Biochemist: The target is UPF0235 protein M899_1125 from Bacteriovorax sp. BSW11_IV.

Target sequence: MLAGHPEQIISFLTDKNLTIVNPKVEGNSLIMGIDLWAKPGSKKEKIVIGEQGELIVYISERPVEGKANVAITKYVARSLGVSPSSFVLDGGARSKFKRFKLIYTFTDHKNVDYYLEKLKKLFL

Starting minibinder: VNADEEFLENFRLFLLYYRLKVRNYRRRIRRARRRGSSAARRIARAFRRFLRARRAQMRRFERAAQ

The two are predicted to dock like this:
Amino acid sequence: MLAGHPEQIISFLTDKNLTIVNPKVEGNSLIMGIDLWAKPGSKKEKIVIGEQGELIVYISERPVEGKANVAITKYVARSLGVSPSSFVLDGGARSKFKRFKLIYTFTDHKNVDYYLEKLKKLFL
Amino acid sequence: VNADEEFLENFRLFLLYYRLKVRNYRRRIRRARRRGSSAARRIARAFRRFLRARRAQMRRFERAAQ
Repeated sequence: MLAGHPEQIISFLTDKNLTIVNPKVEGNSLIMGIDLWAKPGSKKEKIVIGEQGELIVYISERPVEGKANVAITKYVARSLGVSPSSFVLDGGARSKFKRFKLIYTFTDHKNVDYYLEKLKKLFL
Repeated sequence: VNADEEFLENFRLFLLYYRLKVRNYRRRIRRARRRGSSAARRIARAFRRFLRARRAQMRRFERAAQ
């Protein structure tokens, strides 16, 4: 069941200059693509939005044997309040960025306000 | 939700997203120009790329809606 106004999530992210690729509603989910630049081996973990509209993810995990993608997925998903299966690598770099699919699935507990609260905590 | 309803909802989302991005780019360009920043040219280039990339998608939605 689609609760609330999922366009509020799109409005919030756009106001923060995040590039959103092909946003769509499918059933009770809002789905979008985002471009991501990973900075593994960082002393301080954080997520910011870059000048080109990419998500820049600082993660402490070193880029060893593909473990960086798992660490990135877990960190971003936790920060957004989605399961790791809802933040998935969707293809290679369009230039230097990796493309991820982000799925917001709406339930009675995890509604639009829930996800907006997570986003505000992360980016305000 | 049937395919026609999902198509219309997604068309509305595309139009909303397009409108919000245009407003955001214009705001960022104005701010950079007021500061005398060289960033204004970079943002304007990104805006032109965005408009070009979205023009083809807009035509696809318009054809499907006819």

Structural biologist: Every structure and binding outcome here is computed, not measured.

Biochemist: The first round puts isoleucine in place of Leu13 and proline in place of Lys21, in the binder's first helix. Leu13 rests against the target's Ile10, Lys24 and Val25, and Lys21 against its Thr14. What is the consequence?

Structural biologist: Reduced binding is predicted, with no reliable pose. Proline probably disrupts the helix, though isoleucine may also contribute.

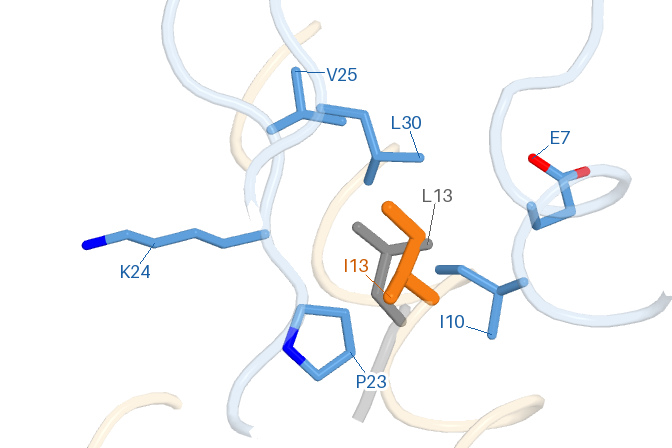
Isoleucine in place of Leu13 near target Ile10, Lys24 and Val25, with the old side chain gray, the new one orange and target residues blue. The close-ups each come from a single predicted structure, whose polar contacts are dashed; the text counts only contacts that most of the models share.

Biochemist: Next come threonine in place of Lys21 and tyrosine in place of Asn24, which hydrogen-bonds to the backbone of target Thr14. Is this the better binder?

Structural biologist: No, it is predicted worse, and its placement is uncertain. Threonine may lack lysine's reach, or tyrosine may be too bulky.

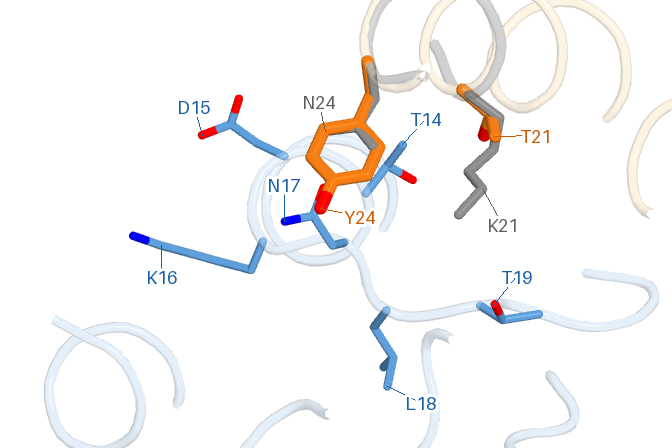
Threonine in place of Lys21 and tyrosine in place of Asn24, overlaid on the earlier pose near target Thr14 and Asn17.

Biochemist: Take asparagine in place of Glu6 and phenylalanine in place of Leu13. Glu6 touches target Glu26 and hydrogen-bonds to the Gly27 backbone. Does binding rise, fall or hold?

Structural biologist: It falls sharply in the prediction, leaving no trustworthy pose. The shorter asparagine may miss that bond, or the ring may crowd leucine's site.

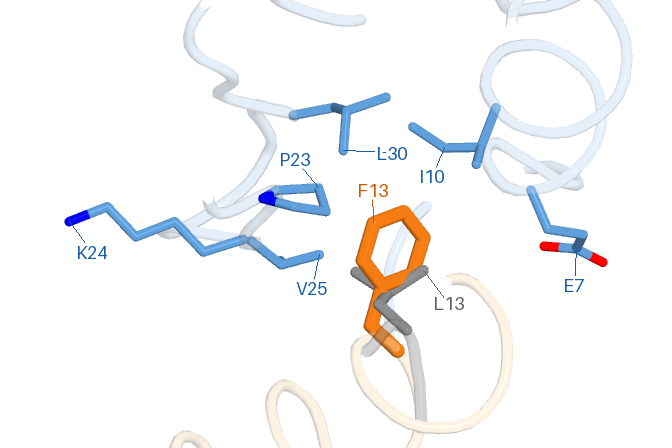
Phenylalanine in place of Leu13, near target Ile10, Lys24 and Val25.

Biochemist: Does binding survive methionine in place of Leu16 and lysine in place of Arg28? Leu16 meets target Glu7, while Arg28 touches target Asn17 and hydrogen-bonds to the Glu51 backbone.

Structural biologist: No, it is predicted to weaken. Without a dependable pose the cause is unclear, though lysine offers fewer hydrogen-bond donors than arginine.

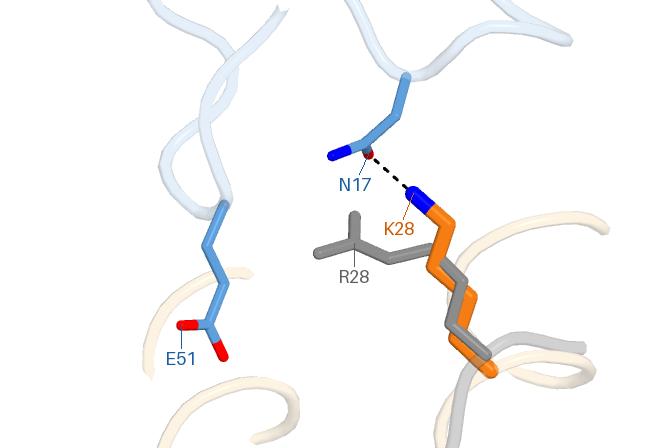
Lysine in place of Arg28, near target Asn17 and Glu51.

Biochemist: What's the verdict on tyrosine in place of Glu9 and serine in place of Asn10? Glu9 lies against target Val25, and Asn10 touches target Lys24 and hydrogen-bonds to the Val25 backbone.

Structural biologist: Favorable: stronger predicted binding, so this becomes the parent sequence. Tyr9 covers the target's Leu2, Pro6 and Val25 and hydrogen-bonds to its Glu7, while Ser10 keeps asparagine's contacts. Farther along, Lys21 gains a bond to target Asn17, and Tyr17 trades target Pro23 for Thr14. A ring plausibly suits that nonpolar patch better than a carboxylate, but neither mutation is tested alone.

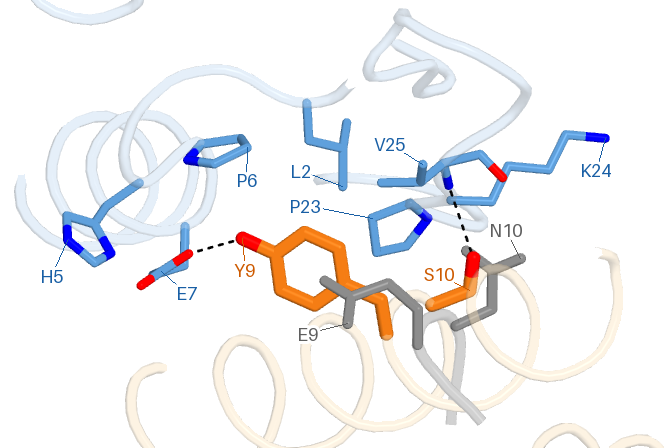
Tyrosine in place of Glu9 and serine in place of Asn10, near target Leu2, Pro6, Glu7 and Val25.

Biochemist: Now valine in place of Tyr17 and arginine in place of Lys21. Both old residues touch target Thr14, and Tyr17 also lies against target Ile20 and hydrogen-bonds to its backbone. What follows?

Structural biologist: Predicted binding is reduced. Both replacements only graze the target, losing the bonds to its Ile20 and Asn17. New contacts elsewhere, including a salt bridge from binder Arg23 to target Asp15, apparently cannot compensate.

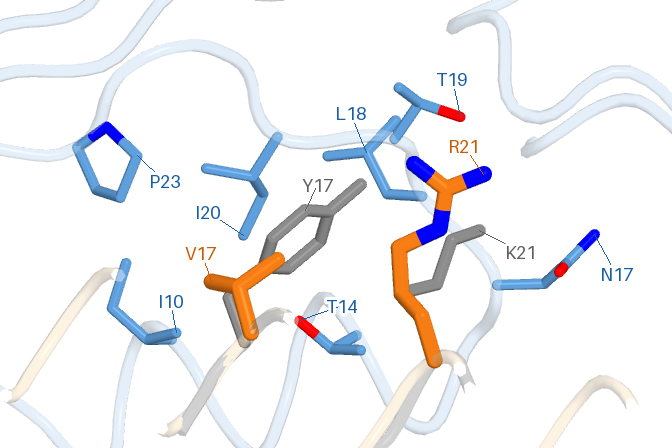
Valine in place of Tyr17 and arginine in place of Lys21, near target Thr14, Asn17 and Ile20.

Biochemist: Is the binder better with valine in place of Leu16 and phenylalanine in place of Leu20? Leu16 touches target Glu7, and Leu20 sits on the target's helix at Ser11 and Thr14.

Structural biologist: No, it is predicted far worse, with no convincing pose. Valine favors helices less than leucine, and phenylalanine may not fit between the helices; either could matter.

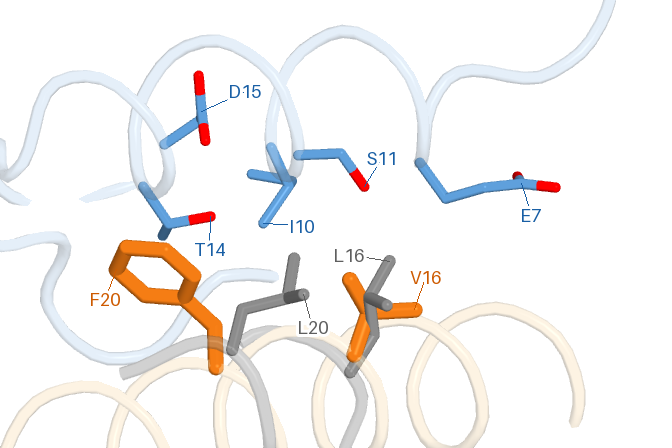
Valine in place of Leu16 and phenylalanine in place of Leu20, near target Glu7, Ser11 and Thr14.

Biochemist: Consider isoleucine in place of Lys21, the partner of target Thr14 and Asn17, with lysine in place of Arg60, which has no steady target contact in the second helix. Which way does binding go?

Structural biologist: Steeply down in the prediction, and no clear pose emerges. I suspect isoleucine, whose side chain cannot hydrogen-bond, but the mutations aren't separated.

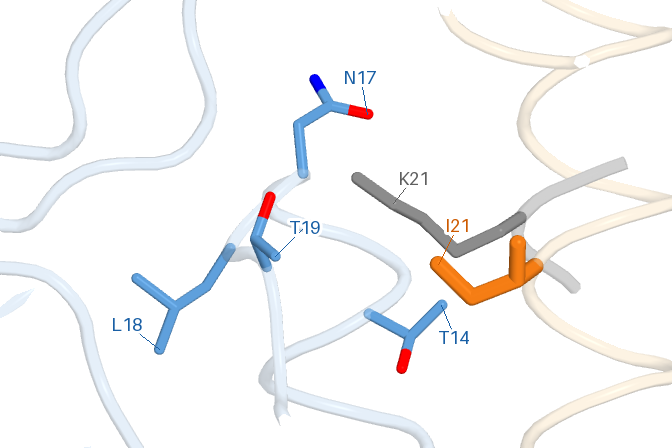
Isoleucine in place of Lys21, near target Thr14 and Asn17.

Biochemist: Does binding withstand aspartate in place of Glu6 and valine in place of Tyr17? The old residues bond to the target backbone at Gly27 and Ile20, respectively.

Structural biologist: No, the model has it weakening. Asp6 keeps its bond, shifting from target Glu26 to Val25, but Val17 loses its bond and only brushes the surface, making it the likelier cause.

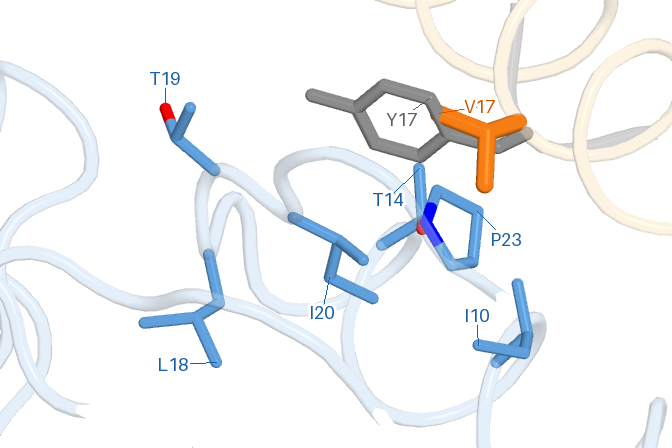
Valine in place of Tyr17, near target Ile10, Ile20 and Pro23.

Biochemist: And the verdict on valine in place of Asn24, which in this parent sequence hardly reaches target Thr14 and Asp15?

Structural biologist: Favorable, with stronger binding predicted, and it is carried forward. Val24 nestles against target Asn17, binder Arg27 bonds to the target's Asp15 backbone, and Arg28 forms a salt bridge with target Glu51. Replacing an underused polar group with a compact nonpolar one may help this end of the helix settle.

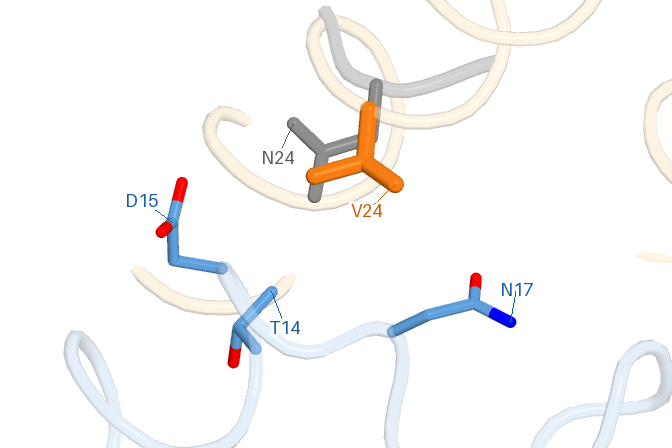
Valine in place of Asn24, near target Thr14, Asp15 and Asn17.

Biochemist: What comes of arginine in place of Lys21 alone? Lysine now touches target Thr14 and hydrogen-bonds to the Asn17 side chain and the backbones of Asn17 and Leu18.

Structural biologist: Reduced binding is expected. Arginine keeps the Asn17 bonds and adds one to target Thr19, but loses Leu18. Lysine's compact tip probably fits this loop better, so charge alone seems insufficient.

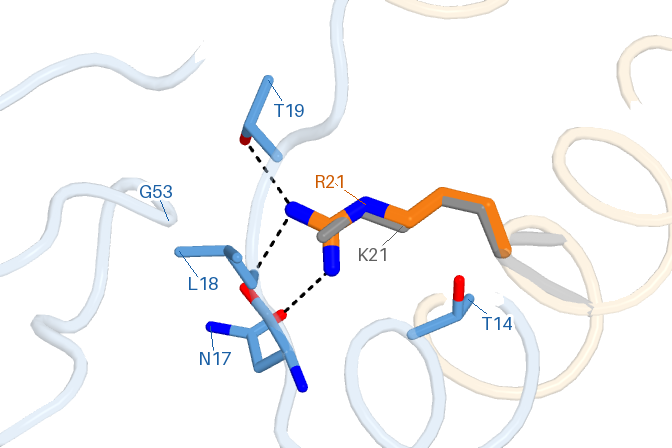
Arginine in place of Lys21, near target Asn17, Leu18 and Thr19.

Biochemist: With Val24 present, do aspartate in place of Glu6 and valine in place of Tyr17 make a better binder? The old residues still bond to target Gly27 and Ile20.

Structural biologist: No, it is predicted much worse. Asp6 retains its bond, but Val17 merely touches Ile20. Binder Arg27 also loses its bond to Asp15, and Arg28 its salt bridge, suggesting the disturbance spreads along the helix.

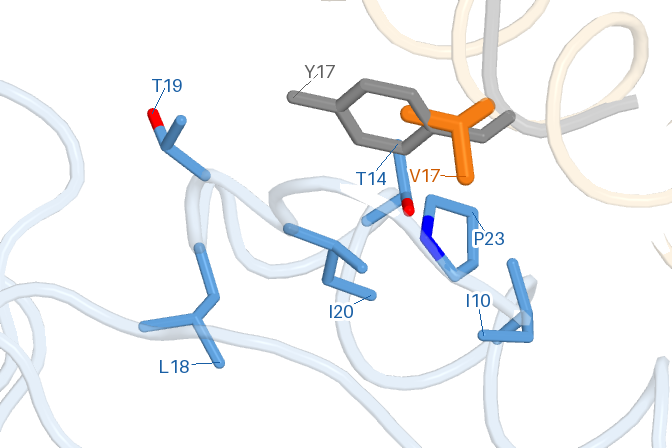
Valine in place of Tyr17, near target Thr14 and Ile20.

Biochemist: Does arginine in place of Lys21, at the target's Asn17 loop, plus arginine in place of Ala53 raise, lower or preserve binding? Ala53, in the second helix, makes no steady target contact.

Structural biologist: The pair lowers predicted binding. Arg21 again swaps target Leu18 for Thr19, Arg53 finds no lasting partner, and Arg28 loses its salt bridge. Arg21 alone could account for the decline.

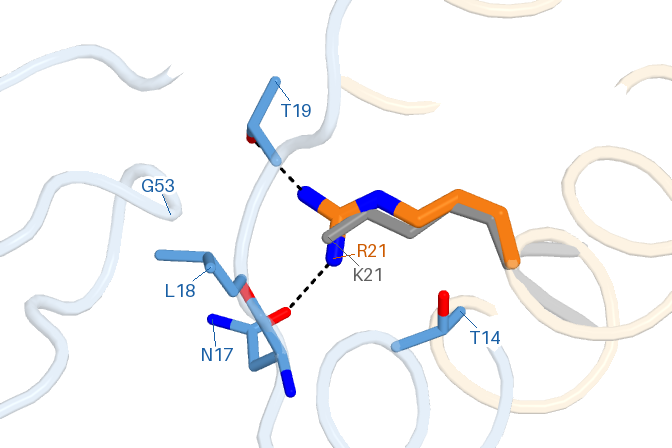
Arginine in place of Lys21, near target Thr14, Asn17 and Leu18.

Biochemist: Does binding survive histidine in place of Leu13 and phenylalanine in place of Leu16? Both leucines touch target Glu7, and Leu13 now also meets target Pro23 and Lys24.

Structural biologist: No, it weakens greatly in the model, with no settled pose. A polar ring may be unwelcome in Leu13's largely nonpolar site, though phenylalanine could share the blame.

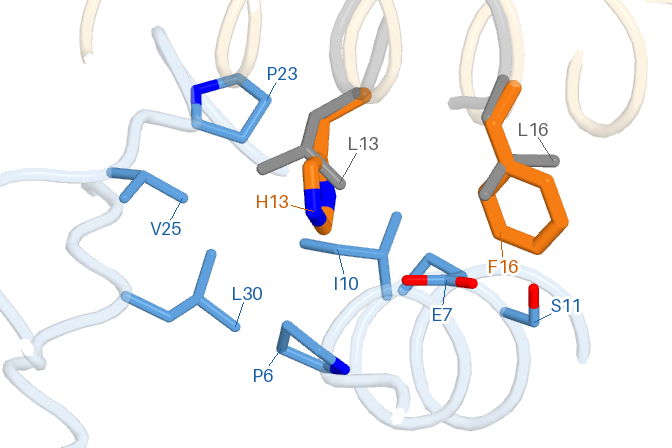
Histidine in place of Leu13 and phenylalanine in place of Leu16, overlaid on the earlier pose near target Glu7, Ile10 and Pro23.

Biochemist: What's the verdict on asparagine in place of Val24 and histidine in place of Arg42? Val24 touches target Asn17, and Arg42, in the second helix, forms a salt bridge with target Glu51.

Structural biologist: Unfavorable: weaker predicted binding. Asn24 bonds to the target's Asp15 backbone while Arg27 stops doing so, and the shorter, mostly neutral histidine loses the bridge. Both mutations may cost something, despite a new bond from binder Gln57 to target Asn22.

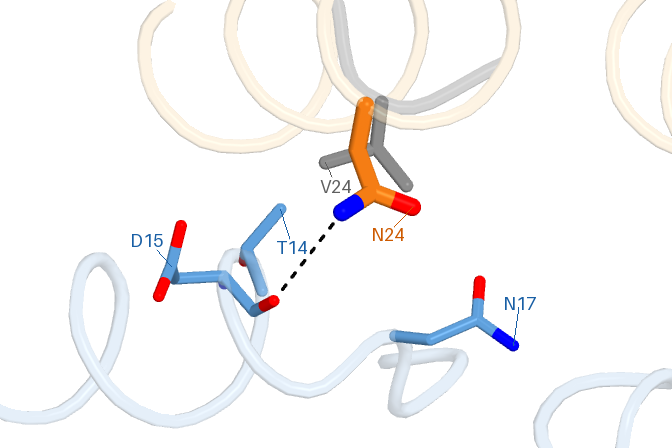
Asparagine in place of Val24, near target Asp15 and Asn17.

Biochemist: What results from threonine in place of Val22 and arginine in place of Ala53? Neither old residue steadily contacts the target.

Structural biologist: Enhanced binding is predicted, and both join the parent sequence. Neither new residue holds a target contact, and Arg27 loses its bond to target Asp15, so the contacts don't explain the gain.

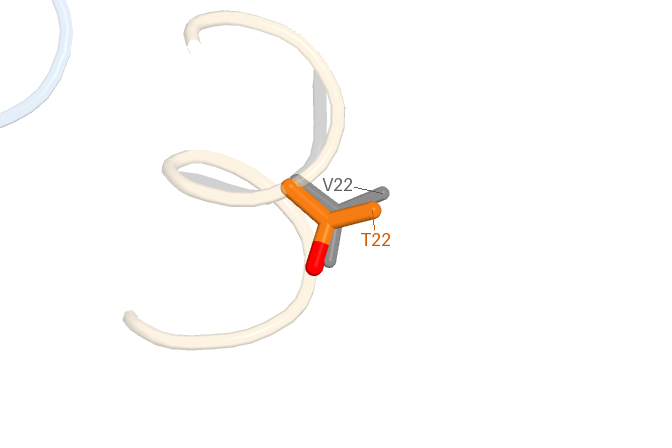
Threonine in place of Val22, with no target residue near enough to draw.

Biochemist: Is phenylalanine in place of Leu16 better on its own? The leucine now lies against target Glu7 and Ile10.

Structural biologist: No, it is predicted worse. The ring adds target Ser11 and its neighbors gain contacts, but Leu13 loses target Pro23. The extra bulk may shift the helix into a poorer fit.

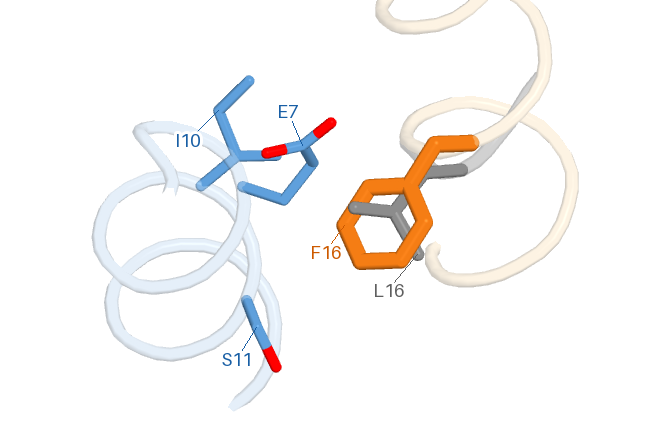
Phenylalanine in place of Leu16, near target Glu7, Ile10 and Ser11.

Biochemist: How does binding respond to valine in place of Tyr17 alone? Tyrosine still touches target Thr14 and Ile20 and bonds to the Ile20 backbone.

Structural biologist: Predicted binding drops sharply. Valine touches only Ile20 and makes no hydrogen bond. The site appears to need tyrosine's reach and hydroxyl, consistent with the decline in every pair containing this mutation.

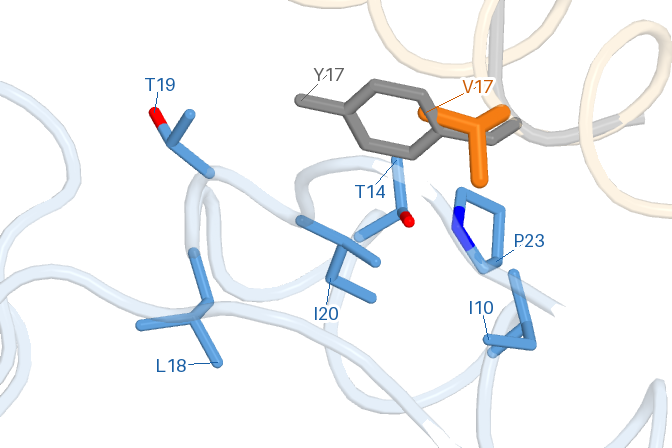
Valine in place of Tyr17, near target Ile10, Thr14 and Ile20.

Biochemist: Which design comes out best?

Structural biologist: The one carrying Tyr9, Ser10, Thr22, Val24 and Arg53. It is predicted to bind far better than the start, with a confidently modelled interface.

Its sequence: VNADEEFLYSFRLFLLYYRLKTRVYRRRIRRARRRGSSAARRIARAFRRFLRRRRAQMRRFERAAQ

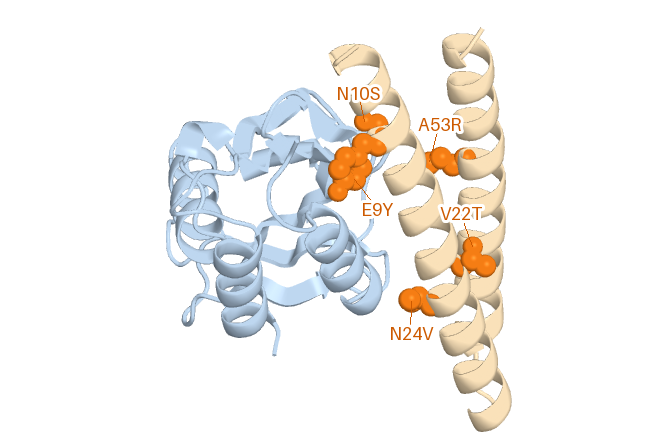
The whole final complex, with the target pale blue, the binder pale orange and the changed side chains as orange spheres.

Biochemist: So what does this target want from a binder?

Structural biologist: The predictions favor one helix combining nonpolar packing with hydrogen bonds to the target's backbone. Binder Glu6 and Ser10 bond to target Gly27 and Val25, while Tyr9 covers the patch at target Leu2 and Pro6. Leucines at binder positions 13, 16 and 20 form the middle, against the target's helix and its Pro23 and Lys24. The clearest preferences are tyrosine at 17, bonding to target Ile20, lysine at 21 for the Asn17 loop, and compact valine at 24. Arginines at 28 and 42 engage target Glu51.

They disfavor valine at 17, arginine at 21 and phenylalanine at 16, each tested alone. Other replacements of the leucines, Lys21 or those arginines also fare poorly, but only in pairs, so those warnings are less certain.